# Shaping an antibody Fv against a putative quinol monooxygenase

The target, a putative quinol monooxygenase from Rhodobacterales: MADPTVRIEGRLICRDRAQADRIAEFLVEHVRLTRAESACLSFEVTRDPADALVFVVSETFVDAAGFAAHKARMVGTVWAEISEGATRDYVVTGLAPADG

The starting antibody Fv: VH: QVQLVQSGAEVKKPGSSVKVSCKASGGDFRFDTISWVRQAPGQGLEWMGRILPILDSTNYAQKFQGRVTITADKSTSTAYMELSSLRSEDTAVYYCARHSRYESYRNRGLTYWGQGTLVTVSS VL: DIQMTQSPSSVSASVGDRVTITCRASQGIDNQLAWYQQTPGKAPKLLIYAASYLRSGVPSRFSGSGSGTDFTLTISSLQPEDFATYYCQQNYKRIQTFGPGTKVDIK

Predicted starting complex, target first:
């Protein structure tokens, strides 16, 4: 009944074209590293063909602890550095439901 | 087969500058952080600074701020470290070191090291 | 910059001895700690990353532990090739720092 799965859906919006191009080039490595996390169930990032600054993001983690571990791994990485200042406009579901 | 090959030994006068090169092969130079580390005779390792080539993003240890400049030429896969206003205590072996994108977690440390470049500062 | 200290500064030991080296950070660095071995005349060699993970090809007699500010490198049974200087390094921040080193000498 209680599904512990954490889901993230949304858009990563880059500051400019140069940032988007660098992200696109590094994305293969970022996806590979994220999918290698034991708690990662799915991880998809696709550049929006209608807007070169936008990446469509869909992620699934087994539980809140797994998602927290993913965020902790991101600190200090090349991914964190090249994506600095981009806007993350997405919805997270499955985290500590506030209403019980 | 990641490999880092540094330029040859140099002898410099106090007050001058030195620029050491570090040519990388293997991996993807653009996304591999390159650090510069020195070691004076009989002394420990001293981290000087780093560069992320794709961004030209640099950070320097406080001790070297203002005297060190680290650059990268992505077209030749070569990093450079320039140290100015040289003093006798700058006599050291200077290493470049990196991790490849295949070991791409920053926390994996400096996996590949150049052979070192002896810089001697004497009058 | 985060300051790193090591203890002891040197140790005299015999082949077969258990050697323990400690490293302390001036602030919390989670598990972002690497250990290096350096023999005279050679570049340093990465042994352990993320406090406790052995780099591929490093003998299992080497182990690392710790988190936060206090870290330990242990050599369970010292071998002749292990007489060297050992350095810890934090890579928690973009500005990295090495410890001062611990020399392991033959007794």

Binder residues carry a VH or VL prefix, and unprefixed residues belong to the target. Numbering runs sequentially along each chain, without an antibody scheme. Every structure and binding effect here is computed, and nothing has been measured.

The site is largely helical, mixing charged and nonpolar side chains. At the start, VH Arg30 forms a salt bridge with Glu25, while VH Phe31 lies against Glu25, Phe26 and Val78. In CDR-H2, VH Leu52, VH Ile54 and VH Leu55 together cover Arg22, Val78, Glu81 and Ile82, and VH Arg50 and VH Ser57 make polar contacts with Glu81. VH Tyr105 meets Leu33, VH Arg106 meets Gly76, and VL Arg94 pairs with Glu84.

Each variant is made from, and compared with, the parent sequence, meaning the best design so far.

## Contacts around Glu25, Leu33 and Gly76

Does VH F31T/R106N give the target a stronger partner than the parent sequence? No, a far weaker one is predicted. VH Phe31 supplies a ring against Phe26 and Val78, and VH Arg106 hydrogen-bonds to the Gly76 backbone. Shorter polar side chains may reach neither patch, but the variant cannot be placed reliably on the target, so its contacts are unknown.

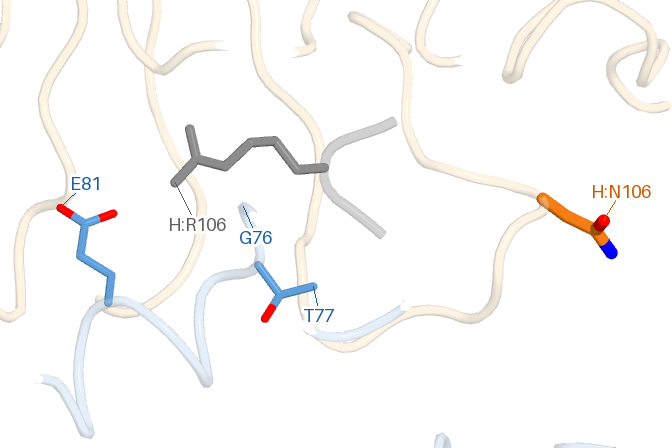
VH R106N is overlaid near Gly76, Thr77 and Glu81, with the old side chain gray, the new one orange and target residues blue. These views use one predicted model apiece and draw its polar contacts as dashes; the text counts only contacts that most of the models share.

Should VH Y105K/VL R94T count as a gain-of-binding variant? No, it loses much of its predicted binding. Lysine removes the aromatic face resting on Leu33, and threonine cannot form the salt bridge that VL Arg94 makes with Glu84. No dependable complex emerges, and either change could be responsible.

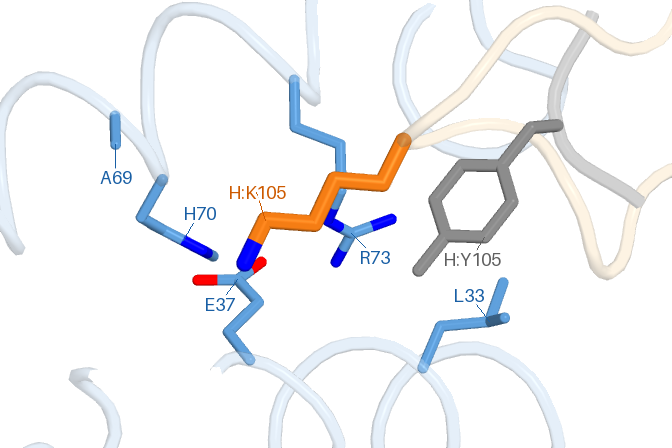
VH Y105K is overlaid near Leu33, Glu37 and Arg73.

Where does VH R30Y/I54N stand relative to the parent sequence? Far behind in modelled binding. Tyrosine gives up the charge that complements Glu25, while asparagine replaces a hydrocarbon surface lying against Arg22. Both are plausible costs, though the variant's position is uncertain.

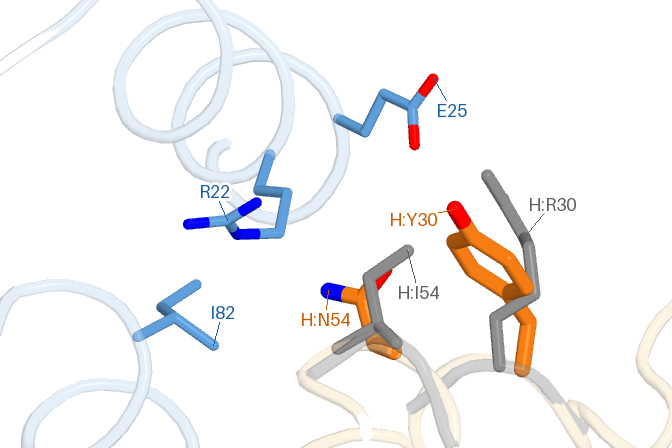
VH R30Y/I54N is overlaid near Arg22, Glu25 and Ile82.

Does VH F31S/S104K make a better or a worse binder? A much worse one, by prediction, with no settled placement. Serine offers little to cover Phe26 and Val78, and lysine adds length and charge where VH Ser104 only grazes Leu33. Their effects cannot be separated.

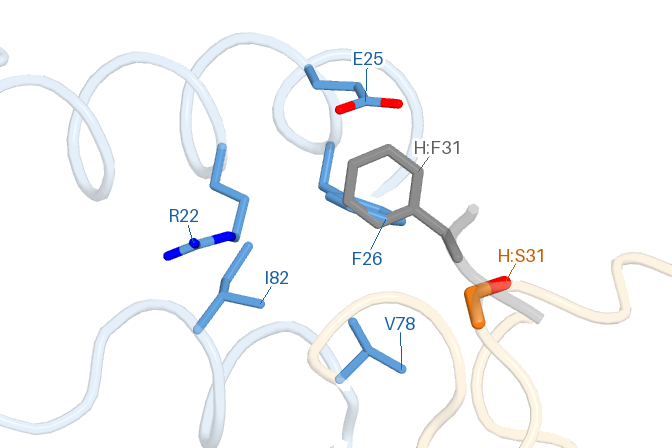
VH F31S is shown with Glu25, Phe26 and Val78.

In which direction does VH F31R/VL R94N push predicted binding? Sharply downward. Arginine keeps bulk at VH position 31 but brings charge to a partly nonpolar patch, and asparagine removes the charge facing Glu84. Without a trustworthy complex, these explanations remain inferences.

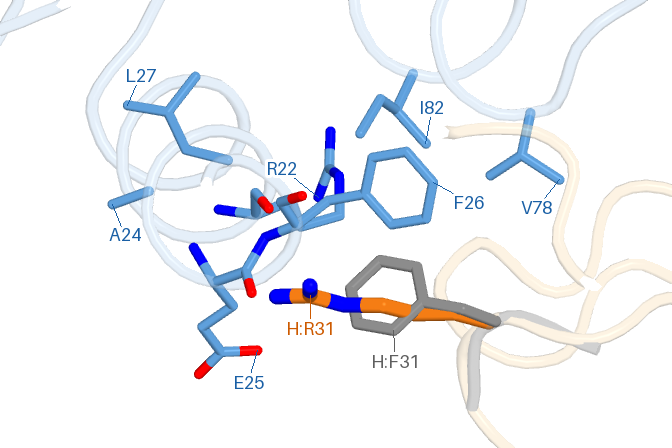
VH F31R is overlaid near Glu25, Phe26, Val78 and Ile82.

Is VH R106T/VL R94K a stronger partner for the target? No, it is computed to be far weaker, and its orientation is unresolved. Threonine is probably too short to reach Gly76 as VH Arg106 does. Lysine preserves the charge at VL position 94, but lacks arginine's forked tip for engaging Glu84.

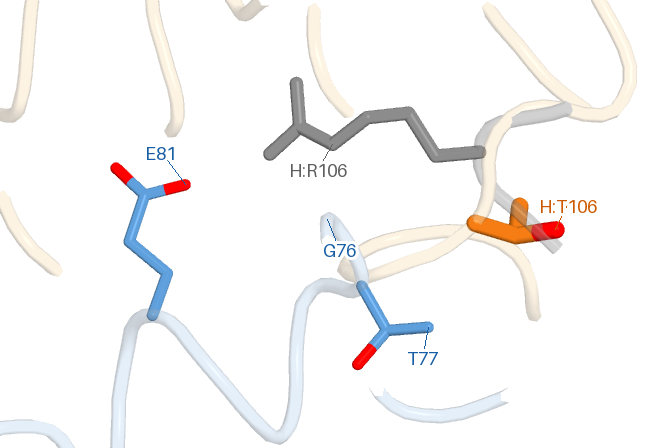
VH R106T is overlaid near Gly76, Thr77 and Glu81.

## The surfaces facing CDR-H2 and CDR-H3

Does VH I54E/R101T gain binding? No, the prediction is a large loss. In the parent sequence, VH Ile54 rests against Arg22 and VH Arg101 just brushes Glu29. Glutamate might seem a natural partner for Arg22, but arginine's long stem also favors nonpolar neighbors. Losing that packing may matter, although no reliable structure confirms it.

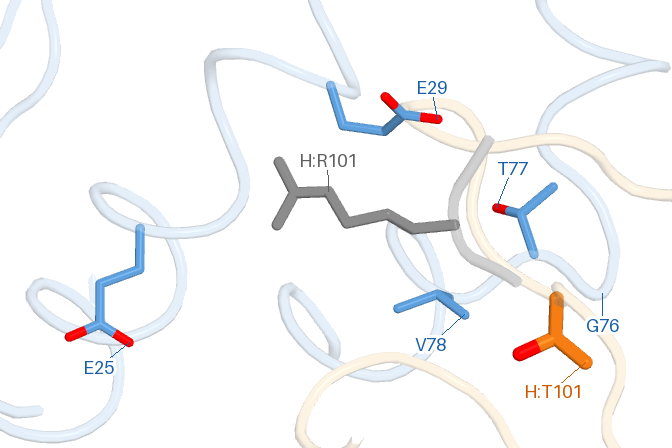
VH R101T is overlaid near Glu29, Thr77 and Val78.

Where does VH S104N/R106L fall against the parent sequence? Far behind in expected binding, with no clear fit to the target. VH Ser104 has only a marginal contact with Leu33 to lose, whereas leucine cannot donate a side-chain hydrogen bond to Gly76. That suggests a cause without isolating it.

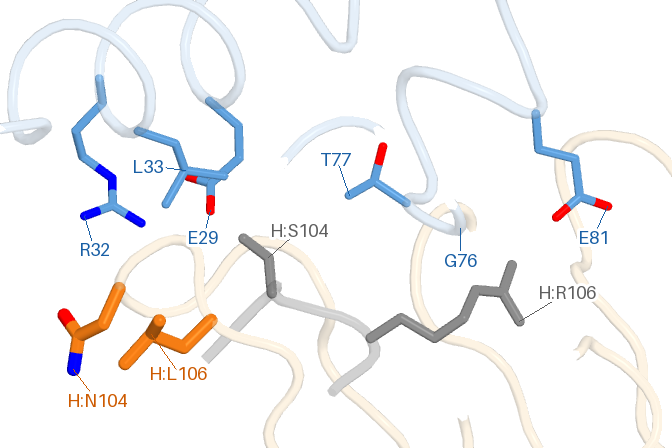
VH S104N/R106L is overlaid near Leu33, Gly76 and Thr77.

Is the binder better or worse with VH L55I/R101E? Far better, by prediction. VH Ile55 retains the contacts with Arg22 and Glu81 but lets go of Ile82. Where the old arginine scarcely reaches Glu29, VH Glu101 lies against Leu33, Thr77 and Val78 and hydrogen-bonds to the Val78 backbone, a role suited to a carboxylate acceptor.

Nearby, the VH Tyr102 backbone gains a hydrogen bond to Arg32, VH Tyr105 reaches Glu37, and VH Arg108 bonds to the Arg73 backbone. CDR-H3 appears better seated, though neither mutation is tested alone. This variant becomes the parent sequence.

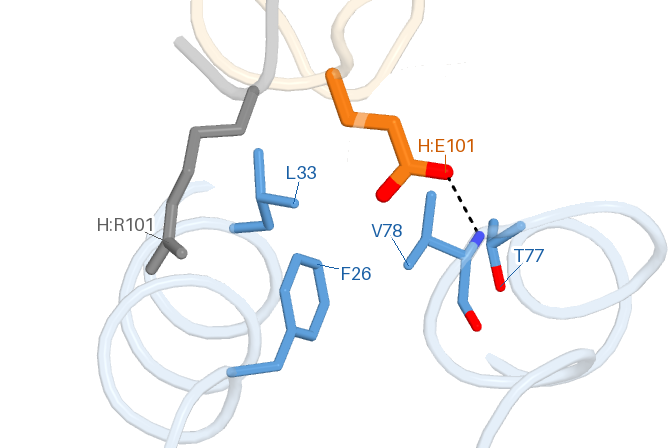
VH R101E is overlaid near Phe26, Leu33, Thr77 and Val78.

Which way does VH I55S/R108E move modelled binding? Steeply downward, leaving no credible placement. Serine removes most of the surface that VH Ile55 presents to Arg22 and Glu81. VH Arg108 hydrogen-bonds to the backbone at Arg73 and Val75, and glutamate cannot replace it as a donor.

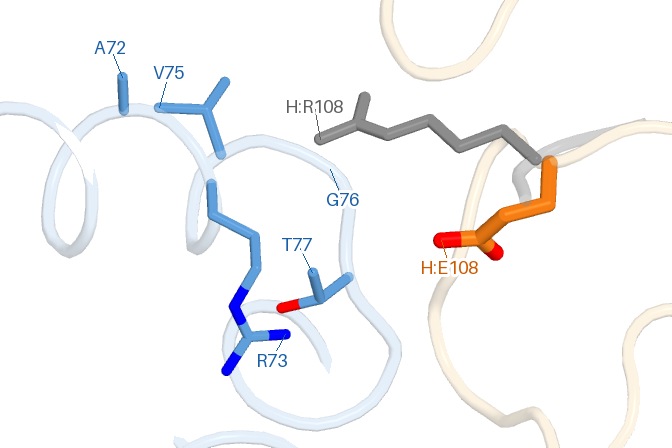
VH R108E is overlaid near Arg73, Val75 and Gly76.

## The region around Leu33 and Arg73

Does VH Y105N/R108T offer the target a stronger partner? No, a much weaker one is expected. VH Tyr105 now spans Leu33, Ala36, Glu37 and Arg73, while VH Arg108 holds the target's backbone. Both replacements are shorter and probably fall out of reach, but the modelled complex is too uncertain to tell.

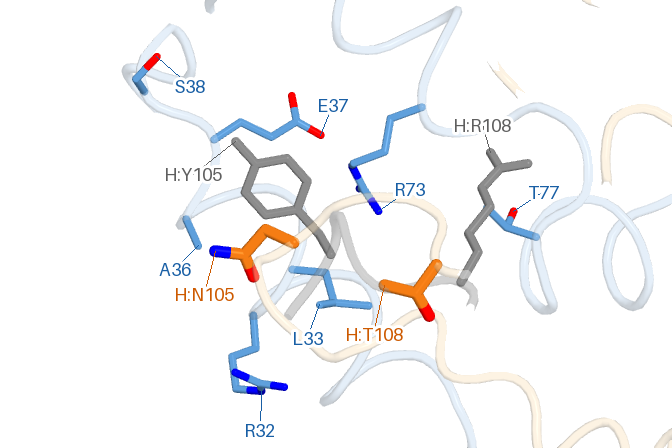
VH Y105N/R108T is shown with Leu33, Ala36, Glu37 and Arg73.

Is VH R106Q/VL Q32F a gain-of-binding variant? Yes, it gains predicted binding. In this parent sequence, neither VH Arg106 nor VL Gln32 has a steady target contact. VH Gln106 only skims Arg73, and VL Phe32 lightly touches Ala72 and Arg73.

The larger change is at VH Tyr105, which leaves Ala36 and Glu37, settles against His30 and Met74, and hydrogen-bonds to His30. The benefit may therefore be indirect, through repositioning of this ring. Both mutations carry forward.

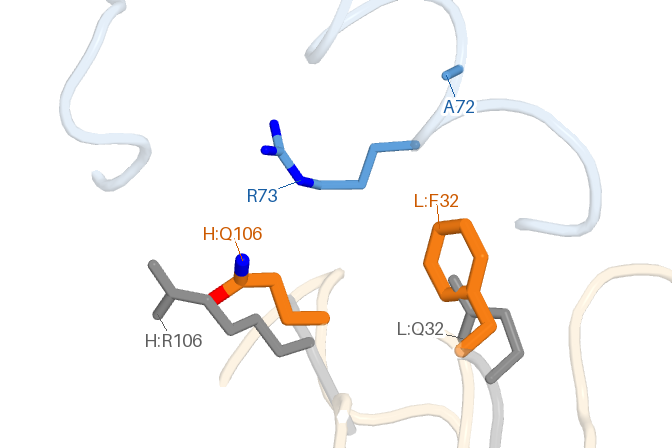
VH R106Q/VL Q32F is shown with Ala72 and Arg73.

How does VH Y102S/L110A stand against the parent sequence? Ahead in computed binding. VH Ser102 loses the ring's packing against Arg32 but keeps the hydrogen bond, which uses the binder's backbone. VH position 110 has no lasting target contact before or after, and VH Ile55 picks up Ile82. These contacts do not clearly explain the gain. Both mutations join the parent sequence.

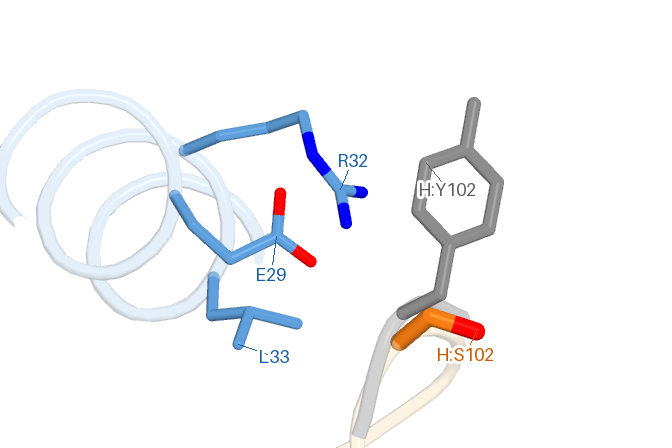
VH Y102S is shown with Glu29, Arg32 and Leu33.

Does VH S104Y/Y105V yield a better or a worse binder? A far worse one is predicted. VH Tyr105 sits among His30, Leu33, Arg73, Met74, Thr77 and Trp79, whereas neither VH Val105 nor VH Tyr104 holds a steady contact. VH Glu101 also loses its Thr77 packing and Val78 hydrogen bond, and VH Arg108 its bond to Val75. Neither the neighboring ring nor a new bond from VH Gln106 to the Ala72 backbone makes up the difference.

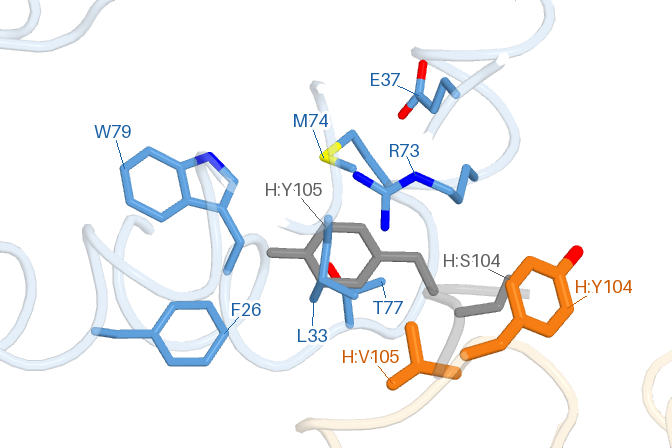
VH S104Y/Y105V is shown with Leu33, Arg73, Met74, Thr77 and Trp79.

## The acidic flanks and the Phe26–Val78 patch

In which direction does VH R30V/VL R94N send expected binding? Strongly downward. VH Val30 loses the salt bridge to Glu25, and VL Asn94 merely grazes Glu81 where arginine pairs with both Glu81 and Glu84. VH Ile55 also slips off Ile82. Lost charge pairing is the likely cause, though each side's share is unknown.

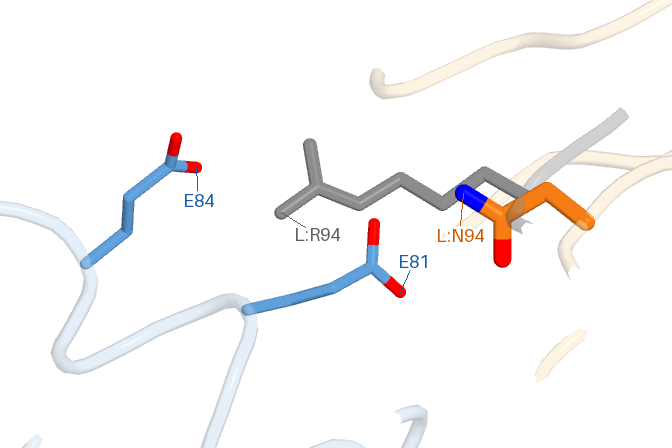
VL R94N is shown with Glu81 and Glu84.

Would VH F31W/Y105T be a stronger partner than the parent sequence? No, it is modelled as weaker. VH Trp31 keeps Glu25 and Phe26 and adds Arg22 and Ile82, but VH Thr105 retains only Thr77 from the tyrosine's surroundings. VH Leu52 loses Val78, VH Ile55 loses Ile82, and VH Asp28 approaches the like-charged Glu25. These costs seem to outweigh the broader ring's contacts, and tryptophan's effect alone remains unknown.

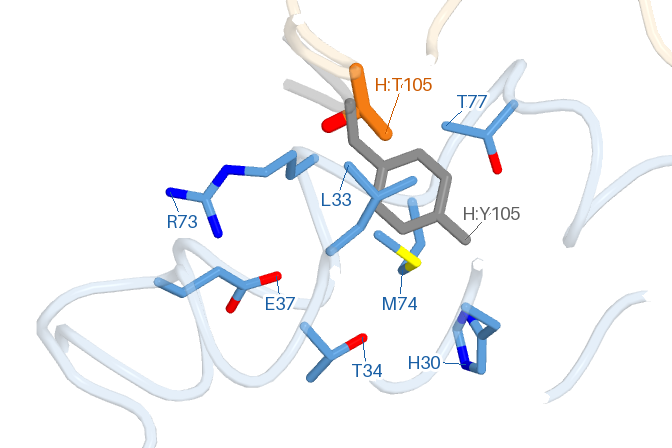
VH Y105T is shown with His30, Leu33, Met74 and Thr77.

Does VH E101D/VL F32A bring a gain in binding? No, a large loss is predicted, with no dependable placement. Aspartate keeps the charge but is one carbon shorter, perhaps too short to reach the Val78 backbone. VL Phe32 has no steady target contact in this parent sequence, yet it could support CDR-H3, so its removal may also matter.

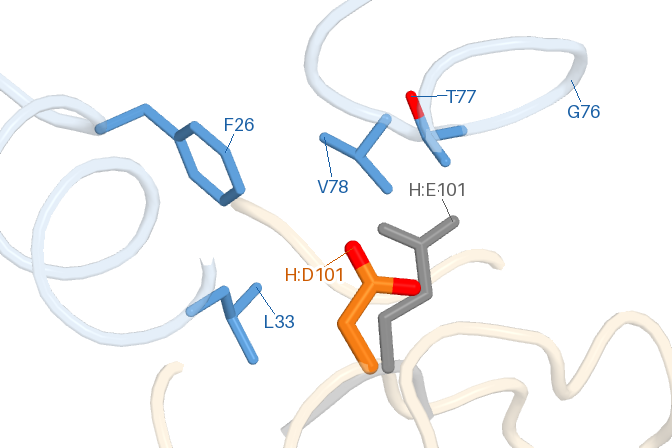
VH E101D is shown with Leu33, Thr77 and Val78.

Does VH I54V/S104R leave the binder better or worse? Worse, by prediction. The smaller VH Val54 still meets Arg22, VH Arg104 lacks even serine's faint touch on Leu33, and VH Ile55 loses Ile82. Looser CDR-H2 packing is possible, but the contacts explain the decline only partly.

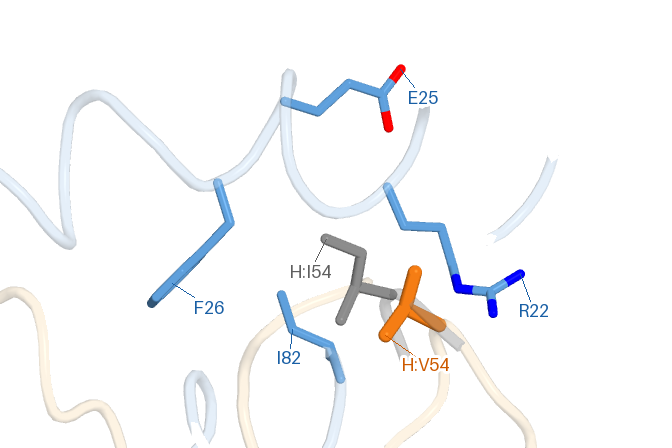
VH I54V is shown with Arg22, Phe26 and Ile82.

## The whole interface

The best design carries VH L55I/R101E/Y102S/R106Q/L110A and VL Q32F. Its interface is modelled with confidence, and its predicted binding is far better than the starting design's.

Its sequence is: VH: QVQLVQSGAEVKKPGSSVKVSCKASGGDFRFDTISWVRQAPGQGLEWMGRILPIIDSTNYAQKFQGRVTITADKSTSTAYMELSSLRSEDTAVYYCARHSESESYQNRGATYWGQGTLVTVSS VL: DIQMTQSPSSVSASVGDRVTITCRASQGIDNFLAWYQQTPGKAPKLLIYAASYLRSGVPSRFSGSGSGTDFTLTISSLQPEDFATYYCQQNYKRIQTFGPGTKVDIK

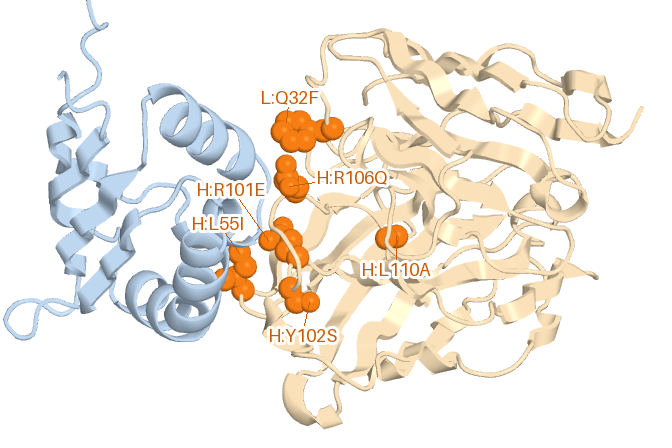
The final complex shows the target in pale blue and the binder in pale orange, with side chains that differ from the start as orange spheres.

The predictions favor a closely seated CDR-H3. That means tyrosine at VH 105 to fit among Leu33, Met74 and Trp79 and bond to His30, glutamate at VH 101 to reach the Val78 backbone, and arginine at VH 108 to donate to the Val75 backbone. VH 102 can be small, since its backbone makes the bond.

Around this loop, they favor positive charge at VH 30 and VL 94, facing Glu25, Glu81 and Glu84, an aromatic ring at VH 31, and branched nonpolar side chains at VH 54 and VH 55. VH Arg50, VH Leu52 and VH Ser57 also engage Glu81, though no variant tests them.

Because the mutations come in pairs, these preferences are inferred. On that basis, the predictions argue against shrinking the aromatic anchors, removing the flanking salt bridges, making the CDR-H2 packing residues polar, enlarging VH 104, or shortening the side chains at VH 101 and VH 108.